The target was a bacterial arsenate reductase, or possibly a single domain of one, and the site was a patch of helices and their connecting loops. The binder was an antibody Fv. Nothing here was measured: the structures were computed, and every statement about binding rests on calculation alone.

Target sequence: MKMVIFYEKPGCATNTRQKALLRSAGCMILERNLLDHGMNRDELYSYLHDLSVSQWFNPNAPAITQGLIDPHAFSTSQALDALMREPILIRRPLMLIAGQKMCGFDQLKIEALLGQRLDARIDESCSSTSDHCA

Starting antibody: VH: QVQLQQPGADLVRPGVSVKLSCKASGYTDRSYAINWVKQRPGQGLEWIGMIIDGFDFQRLSQKFKDKATLTVDKSSSTAYMQLSSPTSEDSAVYYCARRSIFTPDSVYWGQGTLVTVSA VL: DIVLTQSPASLTVSLGQRATISCRASKSVYLYGYNFLEWYQQKPGQPPKLLIYRASNLKSGIPARFSGSGSRTDFTLTINPVEADDVATYYCQQHFLARSTFGGGTKLEIK

Predicted complex (target, then binder):
């Protein structure tokens, strides 16, 4: 039995489907509200460091969809400060799964970690116009 | 409702730097963007740059990179734009606009400051 | 910088007719599934007023007779039907990669 810590935006339809896939694979989900996560800077970084800085950002966040920030223009330190200040900017989900921390729902990586296939492929993105997934 | 207060006019001597202010009508811990826009009399709109109040991010138009400096003071809910070495070409109305980083159609404009650089 | 070319520079229409304003970008403003293009209305002595965001989304409180269309490099603001209150100058603005520019403006008049 594998425990998964799953940081989500409550009410996001995509996060709900992702959790259902993990539960169907026999995972027990510990849900966390990413918008009020309580992590310090080093803890947040531990979920992100395997990705490039631009990949840490939620591409559906209003600040990005309005062109107010450019995810490619941040240094590591600037990005961490922005994501700590405004958690809605963080790419979802953040997960601790099979002892590994990750950002985004990478189904191939998850299947490798669990040693099994998931029932259906799910895009990590939400509907681009849905306030539920912003 | 947010209201942005800008001084109505500022008379500026050539070469003497001037600092324009844009004050929001309330305090918030939330981050937001402040854009600055120039409009010469009878002319179009010209984007100067933007600065985020809340975390370290700003951008300046290439045209204004050596002319304008953007700062924010969160404790006073005030954004500033400093014009260095003003010339007659800098005589214009300068607007600030505050944009939400949470709501895509939320924007509030100041009434603008008319800067006149005396000859 | 991405240059936005508006046409026409000036437009005169009859009350109740359709007005169409074009904005062409020198480079695509499409990224992350969105067009980073806005439309503004400005009346003399007033700051600009947002009409359309992300190319085609109507800002809350703006009449439905305003609409935006287009993608990537070619964009259109449509006013149908034109009313007396629509006499103004209209600007497109892009925000691609957090570096913005405005179009040159289109002055709308009613004959």
């Amino acid at each position: 039995m594998k425990m998964v810590i799953f940081y989500e935006k409550p009410g996001c339809a995509t996060n709900t489907r992702q959790k259902a896939l993990l539960r169907s694979a026999g995972c027990m989900i510990l849900e966390r509200n990413l918008l009020d996560h309580g992590m310090n800077r080093d803890e947040l970084y531990s979920y992100l460091h395997d990705l490039s800085v631009s990949q840490w950002f939620n591409p559906n966040a209003p600040a990005i969809t309005q062109g107010l920030i450019d995810p490619h223009a941040f240094s590591t330190s600037q990005a961490l400060d922005a994501l700590m200040r405004e958690p809605i900017l963080i790419r979802r989900p953040l997960m601790l799964i099979a002892g590994q921390k990750m950002c985004g729902f990478d189904q191939l990586k998850i299947e490798a970690l669990l040693g099994q296939r998931l029932d259906a492929r799910i895009d990590e993105s939400c509907s681009s116009t849905s306030d539920h997934c912003a | 409702q947010v209201q942005l207060q800008q001084p109505g006019a500022d008379l500026v001597r050539p070469g003497v730097s001037v600092k324009l202010s844009c004050k929001a009508s309330g305090y918030t811990d939330r981050s937001y963007a402040i854009n600055w826009v120039k409009q010469r009399p009878g002319q179009g709109l010209e984007w100067i740059g933007m600065i985020i109040d809340g975390f370290d991010f700003q951008r300046l138009s290439q045209k204004f990179k050596d002319k304008a400096t953007l700062t924010v003071d969160k404790s006073s809910s005030t954004a500033y734009m400093q014009l260095s070495s003003p010339t007659s070409e800098d005589s214009a109305v300068y607007y600030c606009a505050r944009r939400s980083i949470f709501t895509p159609d939320s924007v509030y404009w100041g009434q603008g400051t008319l800067v006149t650089v005396s000859a | 910088d991405i240059v936005l070319t508006q046409s026409p520079a000036s437009l005169t229409v009859s009350l109740g007719q359709r007005a169409t304003i074009s904005c062409r970008a020198s480079k695509s403003v499409y990224l992350y599934g969105y067009n980073f293009l806005e439309w503004y209305q400005q009346k003399p002595g007033q700051p600009p007023k947002l009409l359309i965001y992300r190319a085609s989304n109507l800002k809350s409180g703006i009449p439905a007779r305003f609409s935006g269309s287009g993608s990537r490099t070619d964009f259109t603001l449509t006013i149908n039907p034109v009313e007396a209150d629509d006499v103004a100058t209209y600007y497109c603005q892009q925000h691609f990669l957090a570096r913005s520019t405005f179009g040159g403006g289109t002055k709308l008049e009613i004959k």

H: marks heavy-chain residues, L: marks light-chain residues, and residues without a prefix belong to the target. Numbering runs sequentially along each chain rather than following an antibody scheme. The site stretched from Pro59 to Leu89, with Ala63 to Gln66 in a helix, Gly67 to Asp70 in a loop, and Phe74, Ala82, Arg85 and Glu86 further along.

The first trial changed H:serine 31 to arginine in CDR-H1 and H:phenylalanine 57 to tyrosine in CDR-H2, and the pair was predicted to diminish binding sharply. H:Ser31 had hydrogen-bonded to Glu86 through both backbone and side chain, while H:Phe57 had rested against Ile69, Asp70, Ala73 and Phe74. Arginine might seem a natural partner for a glutamate, but the variant could not be placed reliably on the target, and this trial alone could not say which substitution was responsible.

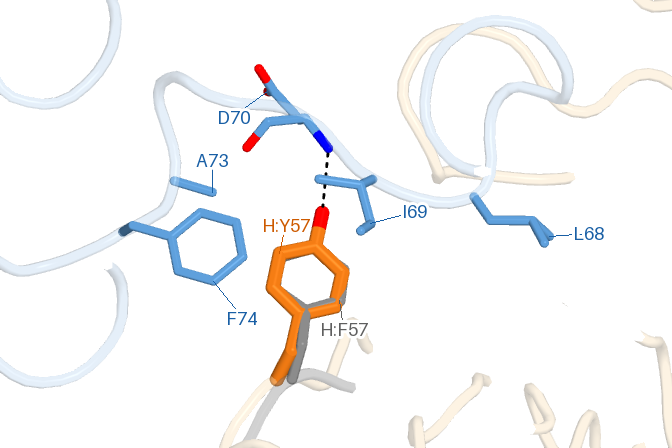
H:phenylalanine 57 to tyrosine beside Ile69, Asp70, Ala73 and Phe74, with the old side chain gray, the new one orange and target residues blue. These views use one predicted model apiece and draw its polar contacts as dashes; only those that persist from model to model count as bonds in the text.

Trial 2 took H:phenylalanine 57 to tyrosine alone, which left predicted binding about the same. The ring stayed against Ile69 and Phe74, gave up its packing on Asp70 and Ala73, and gained a hydrogen bond to the Asp70 backbone. That apparently even trade was not kept, but it pointed to the arginine as the likely trouble in the first trial.

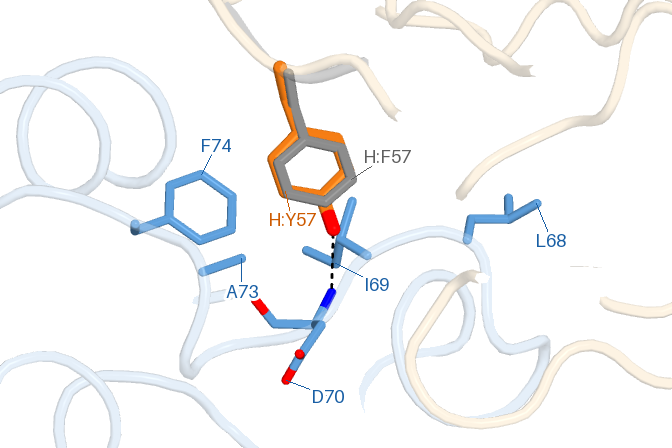
H:phenylalanine 57 to tyrosine, with Leu68, Ile69, Asp70, Ala73 and Phe74.

Changing H:serine 31 to histidine in trial 3 gave a design expected to be a much weaker binder. Again, no trustworthy complex emerged. Histidine and arginine can both donate hydrogen bonds but are far bulkier than serine, so the space beside Glu86 probably suited only a small side chain.

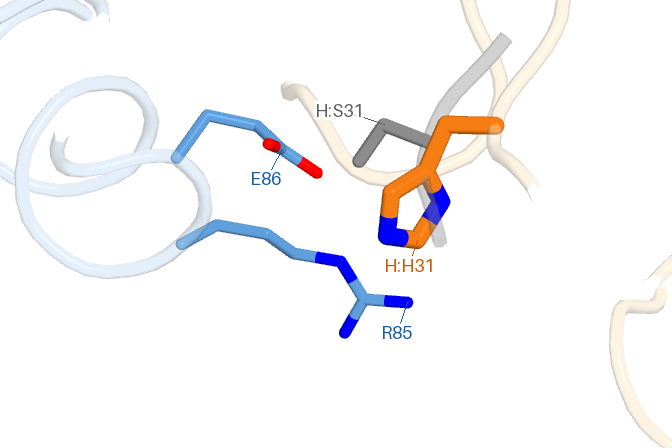
H:serine 31 to histidine, near Arg85 and Glu86.

Trial 4 combined H:methionine 50 to valine with H:phenylalanine 57 to arginine, both in CDR-H2, and was predicted to bind far more weakly. H:Met50 had lain against Leu68, which a shorter valine might not reach, and arginine put a charge where a ring had covered Ile69 and Phe74. Either could have spoiled this hydrophobic patch, though the model was too uncertain to show new contacts.

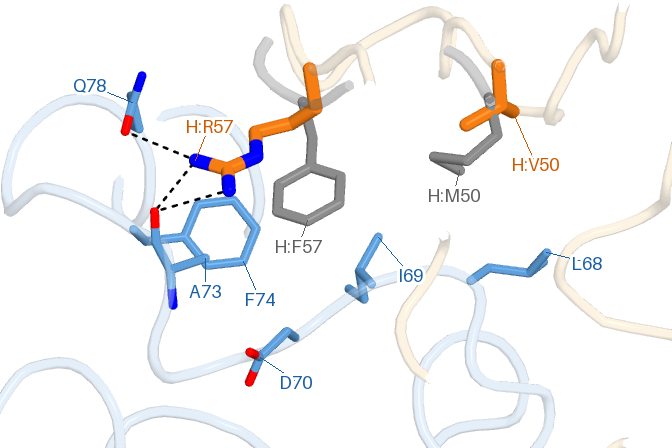
H:methionine 50 to valine and H:phenylalanine 57 to arginine, with Leu68, Ile69, Phe74 and their neighbours.

In trial 5, H:methionine 50 to phenylalanine came with L:tyrosine 34 to asparagine in CDR-L1, and the expected result was a much weaker binder. L:Tyr34 had hydrogen-bonded to Asn60 and the Ser128 backbone while touching Thr65 and Ser128. Asparagine was probably too short to span those partners, and a rigid ring may have crowded Leu68. Without a dependable bound structure, both remained guesses, and the starting design still stood.

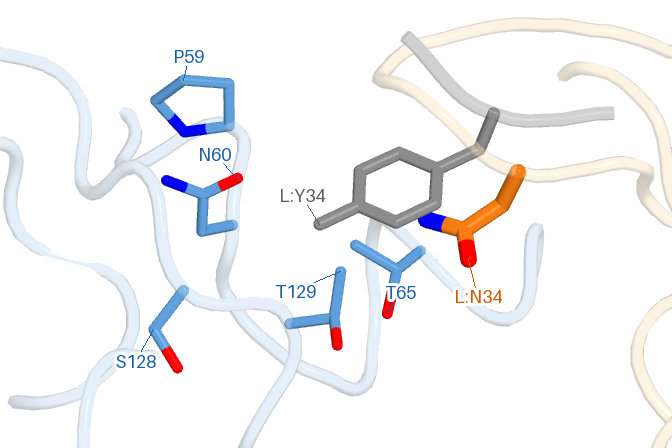
L:tyrosine 34 to asparagine, with Pro59, Asn60, Thr65, Ser128 and Thr129.

Trial 6 changed L:histidine 95 to asparagine in CDR-L3 and was predicted to boost binding. Both side chains sat against Gly67, so the contacts did not explain the gain. The substitution was carried forward in what became the best design so far.

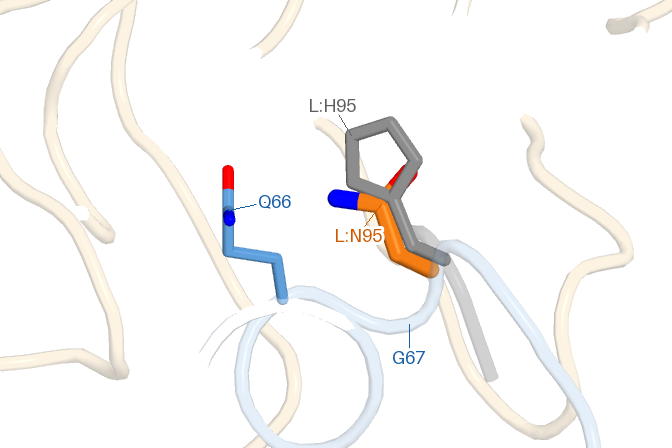
L:histidine 95 to asparagine, beside Gln66 and Gly67.

Trial 7 paired L:tyrosine 34 to phenylalanine with a return of L:asparagine 95 to histidine, and this variant was predicted to bind far more weakly than the best design so far. Without the hydroxyl, the ring kept Thr65 but lost the hydrogen bond to Asn60 and a contact the tyrosine had by then made with Thr129. Nearby, L:Phe36 slipped off Ile64, while L:His95 still met Gly67. The missing hydroxyl plausibly mattered, but the reversal also undid the previous gain, so the two effects were entangled.

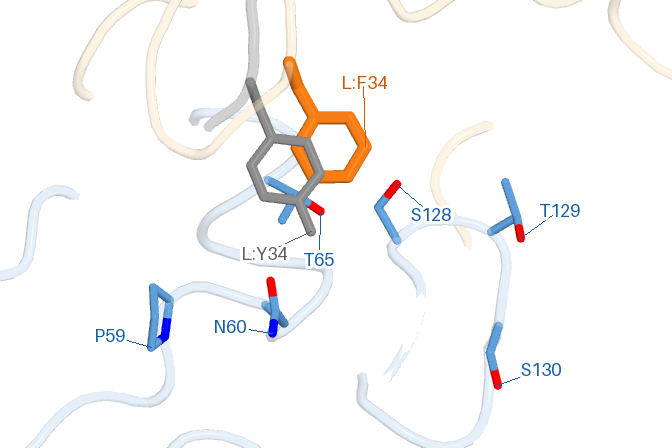
L:tyrosine 34 to phenylalanine, with Asn60, Thr65, Thr129 and nearby residues.

For trial 8, H:aspartate 56 to glutamine in CDR-H2 and H:arginine 99 to threonine in CDR-H3 were made together, and they were predicted to diminish binding greatly. H:Asp56 had hydrogen-bonded to Gln78, and H:Arg99 had both bonded to Gln66 and leaned on Leu68. Threonine seemed unlikely to do either job of the long arginine, but no credible complex was obtained and neither substitution was tested alone.

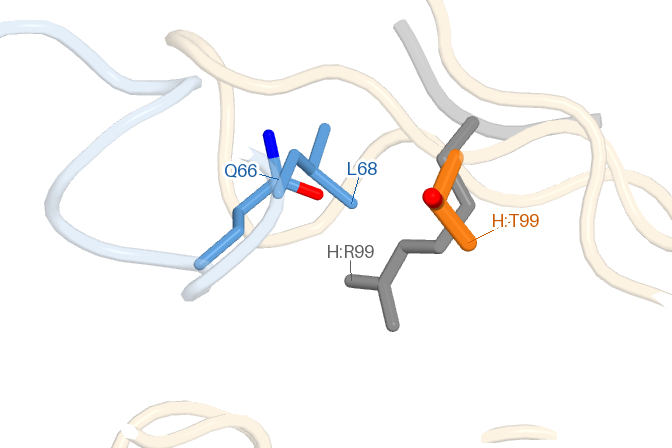
H:arginine 99 to threonine beside Gln66 and Leu68, with the variant laid onto the earlier design's pose.

Trial 9 introduced H:phenylalanine 55 to leucine in CDR-H2 and L:phenylalanine 36 to asparagine in CDR-L1, yielding a design expected to be a stronger binder. H:Leu55 kept the ring's contacts with Ala82, Glu86 and Leu89, left Ile69 and Phe74, and picked up Arg85. L:Phe36 had covered Ile64 through Gly67, whereas L:Asn36 touched Gln66 and hydrogen-bonded to the Thr65 backbone, as suits a small amide facing exposed main chain.

Elsewhere, the backbones of H:Asp29, H:Asp56 and H:Ile101 gained hydrogen bonds to Arg85, Gln78 and Gln66, respectively. H:Arg30 lost its backbone bond to Arg85, and H:Ala33 and H:Met50 drew away from Leu68. The interface seemed to have resettled around the smaller side chains, and both were kept, with the credit undivided.

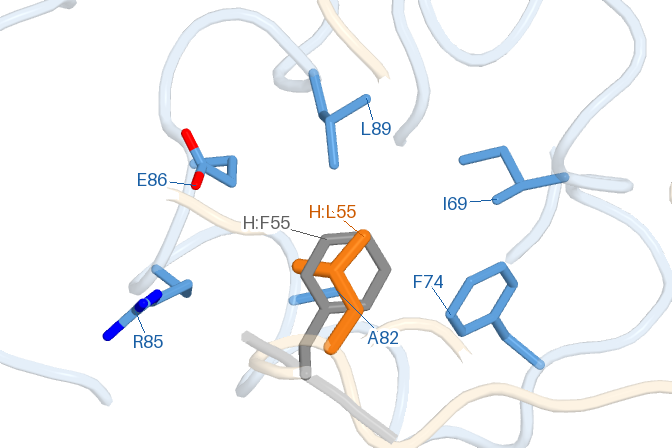
H:phenylalanine 55 to leucine, among Ile69, Phe74, Ala82, Arg85, Glu86 and Leu89.

With H:isoleucine 101 to asparagine in CDR-H3 and L:phenylalanine 96 to asparagine in CDR-L3, trial 10 was predicted to bind much more weakly. H:Ile101 had packed against Ala63 and Leu68 while its backbone bonded to Ala63 and Gln66, whereas L:Phe96 had only grazed Gly67. The variant found no convincing position on the target. Making the well-seated isoleucine polar was the likelier cause, though it was not isolated.

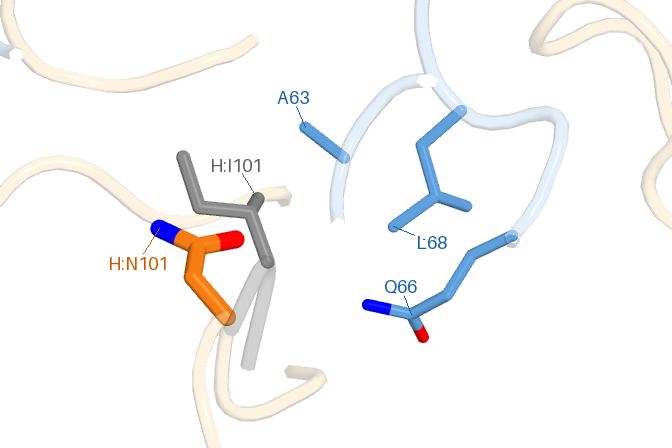
H:isoleucine 101 to asparagine near Ala63, Gln66 and Leu68, with the variant superimposed on the earlier design's pose.

Trial 11 made two CDR-H2 substitutions, H:methionine 50 to tyrosine and H:arginine 59 to tyrosine, for a large predicted drop in binding. The old residues had only brushed Leu68 and Ala73, respectively. H:Tyr50 made a hydrogen bond to the Leu68 backbone and H:Tyr59 skimmed Asp70 and Ala73, but H:Ser100 lost its backbone bond to Gln66. The added bulk may have nudged CDR-H3 out of place, costing more than the new bond was worth.

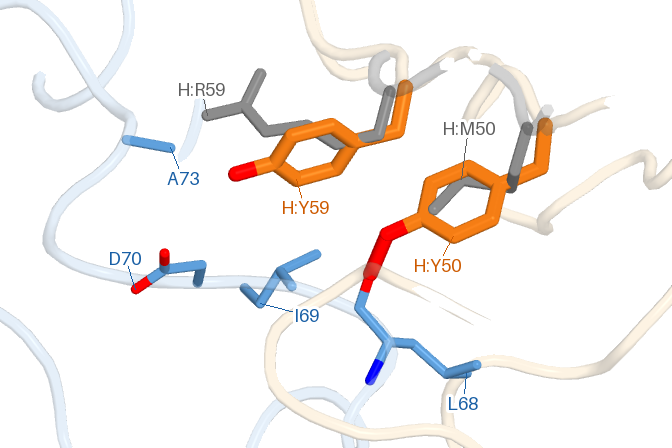
H:methionine 50 to tyrosine and H:arginine 59 to tyrosine, with Leu68, Ile69, Asp70 and Ala73.

In trial 12, H:arginine 30 to leucine in CDR-H1 and L:tyrosine 32 to leucine in CDR-L1 were predicted to diminish binding. L:Tyr32 had lain across Pro59, Ile64 and Thr65, which the smaller leucine scarcely reached. Position H:30 was marginal before and after, yet H:Asp29 lost its backbone bond to Arg85, and H:Ser31 lost its backbone bond and packing with Glu86. Both loops loosened, so either substitution could have contributed.

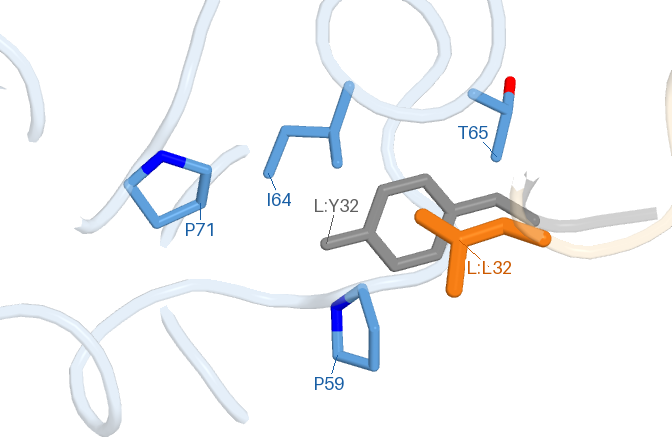
L:tyrosine 32 to leucine, with Pro59, Ile64, Thr65 and Pro71.

Trial 13 joined H:glycine 54 to leucine in CDR-H2 with L:asparagine 95 to histidine, and the design was predicted to bind more tightly. H:Gly54 had by then been hardly in touch with Arg85, but H:Leu54 packed against it, presumably along its aliphatic stem, and bonded to it through the backbone. L:His95 settled onto Gly67, which the asparagine had come to touch only lightly. H:Leu55 reached Ile69, and H:Arg59 bonded to the Ala73 backbone.

Against that, H:Arg30 came close to the like-charged Arg85, and the hydrogen bonds from H:Asp29 to Arg85 and from H:Ser31 to Glu86 disappeared. Both substitutions were carried forward. Since asparagine had earlier been favored at L:95, the leucine was the likelier source of the gain, although the surroundings had changed in between.

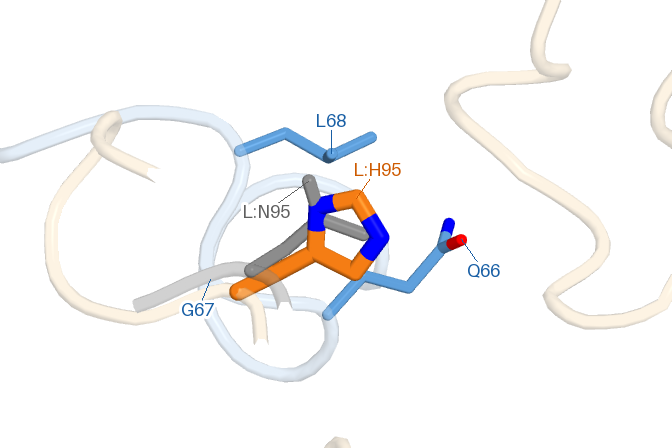
L:asparagine 95 to histidine, beside Gln66, Gly67 and Leu68.

Trial 14, L:alanine 98 to glycine in CDR-L3, was expected to bind about as well as the best design so far. The backbone bond to Gly67 survived, but the methyl contact with Ile69 went, and H:Phe57 and H:Arg59 lost hold of Ala73. A new backbone bond between L:Leu97 and Gly67 may have compensated. The alanine was retained.

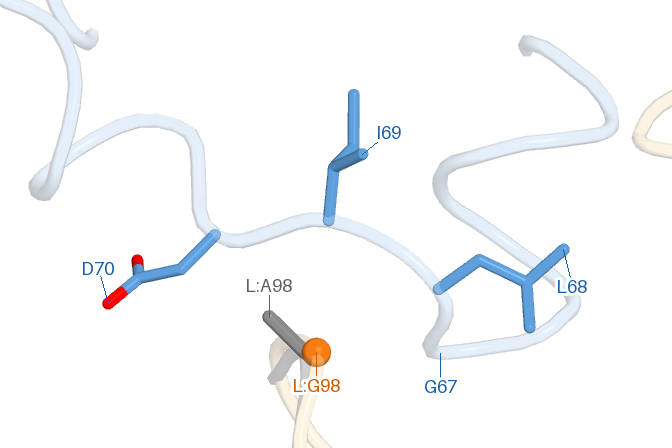
L:alanine 98 to glycine, with Gly67, Leu68, Ile69 and Asp70.

Changing L:phenylalanine 96 to lysine in trial 15 made no real difference to predicted binding and was not adopted. Both residues merely skirted Gly67. This tolerance strengthened the suspicion that trial 10 had suffered from losing H:Ile101.

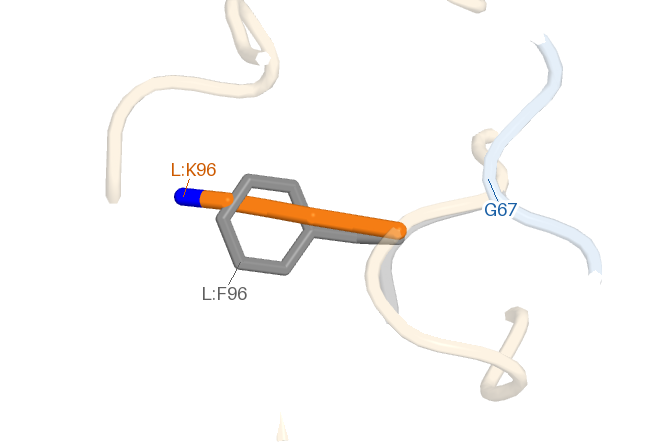
L:phenylalanine 96 to lysine, near Gly67.

The best design overall came from trial 13. It had a confidently modelled interface and was expected to be a much stronger binder than the start, from which it differed by H:glycine 54 to leucine, H:phenylalanine 55 to leucine and L:phenylalanine 36 to asparagine.

Final antibody: VH: QVQLQQPGADLVRPGVSVKLSCKASGYTDRSYAINWVKQRPGQGLEWIGMIIDLLDFQRLSQKFKDKATLTVDKSSSTAYMQLSSPTSEDSAVYYCARRSIFTPDSVYWGQGTLVTVSA VL: DIVLTQSPASLTVSLGQRATISCRASKSVYLYGYNNLEWYQQKPGQPPKLLIYRASNLKSGIPARFSGSGSRTDFTLTINPVEADDVATYYCQQHFLARSTFGGGTKLEIK

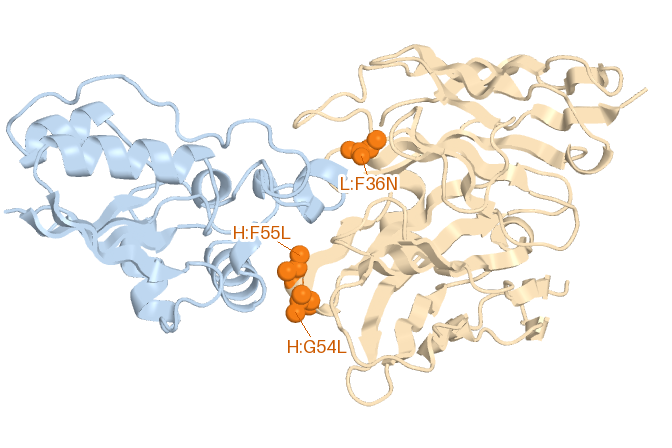
The whole final complex, with the target pale blue, the binder pale orange and side chains that differ from the start shown as orange spheres.

Taken together, the predictions favored hydrogen bonds along Ala63 to Gly67, supplied by the backbones of H:Ser100, H:Ile101 and L:Ala98 and by the polar L:Asn36 and L:Arg54. Around these they favored nonpolar cover: leucines at H:54 and H:55 for Arg85, Ile69, Ala82 and Leu89, an aromatic ring at H:57 for Ile69 and Phe74, and isoleucine at H:101 with the long H:Arg99 for Leu68. Tyrosines at L:32 and L:34 appeared worth keeping near Thr65, while L:96 and L:98 allowed some freedom and the choice at L:95 remained unsettled.

The clearest thing to avoid was a bulky residue at H:31. On evidence from paired substitutions only, the predictions also disfavored replacing H:Met50, putting a charge at H:57, shortening H:Arg99 or making H:101 polar.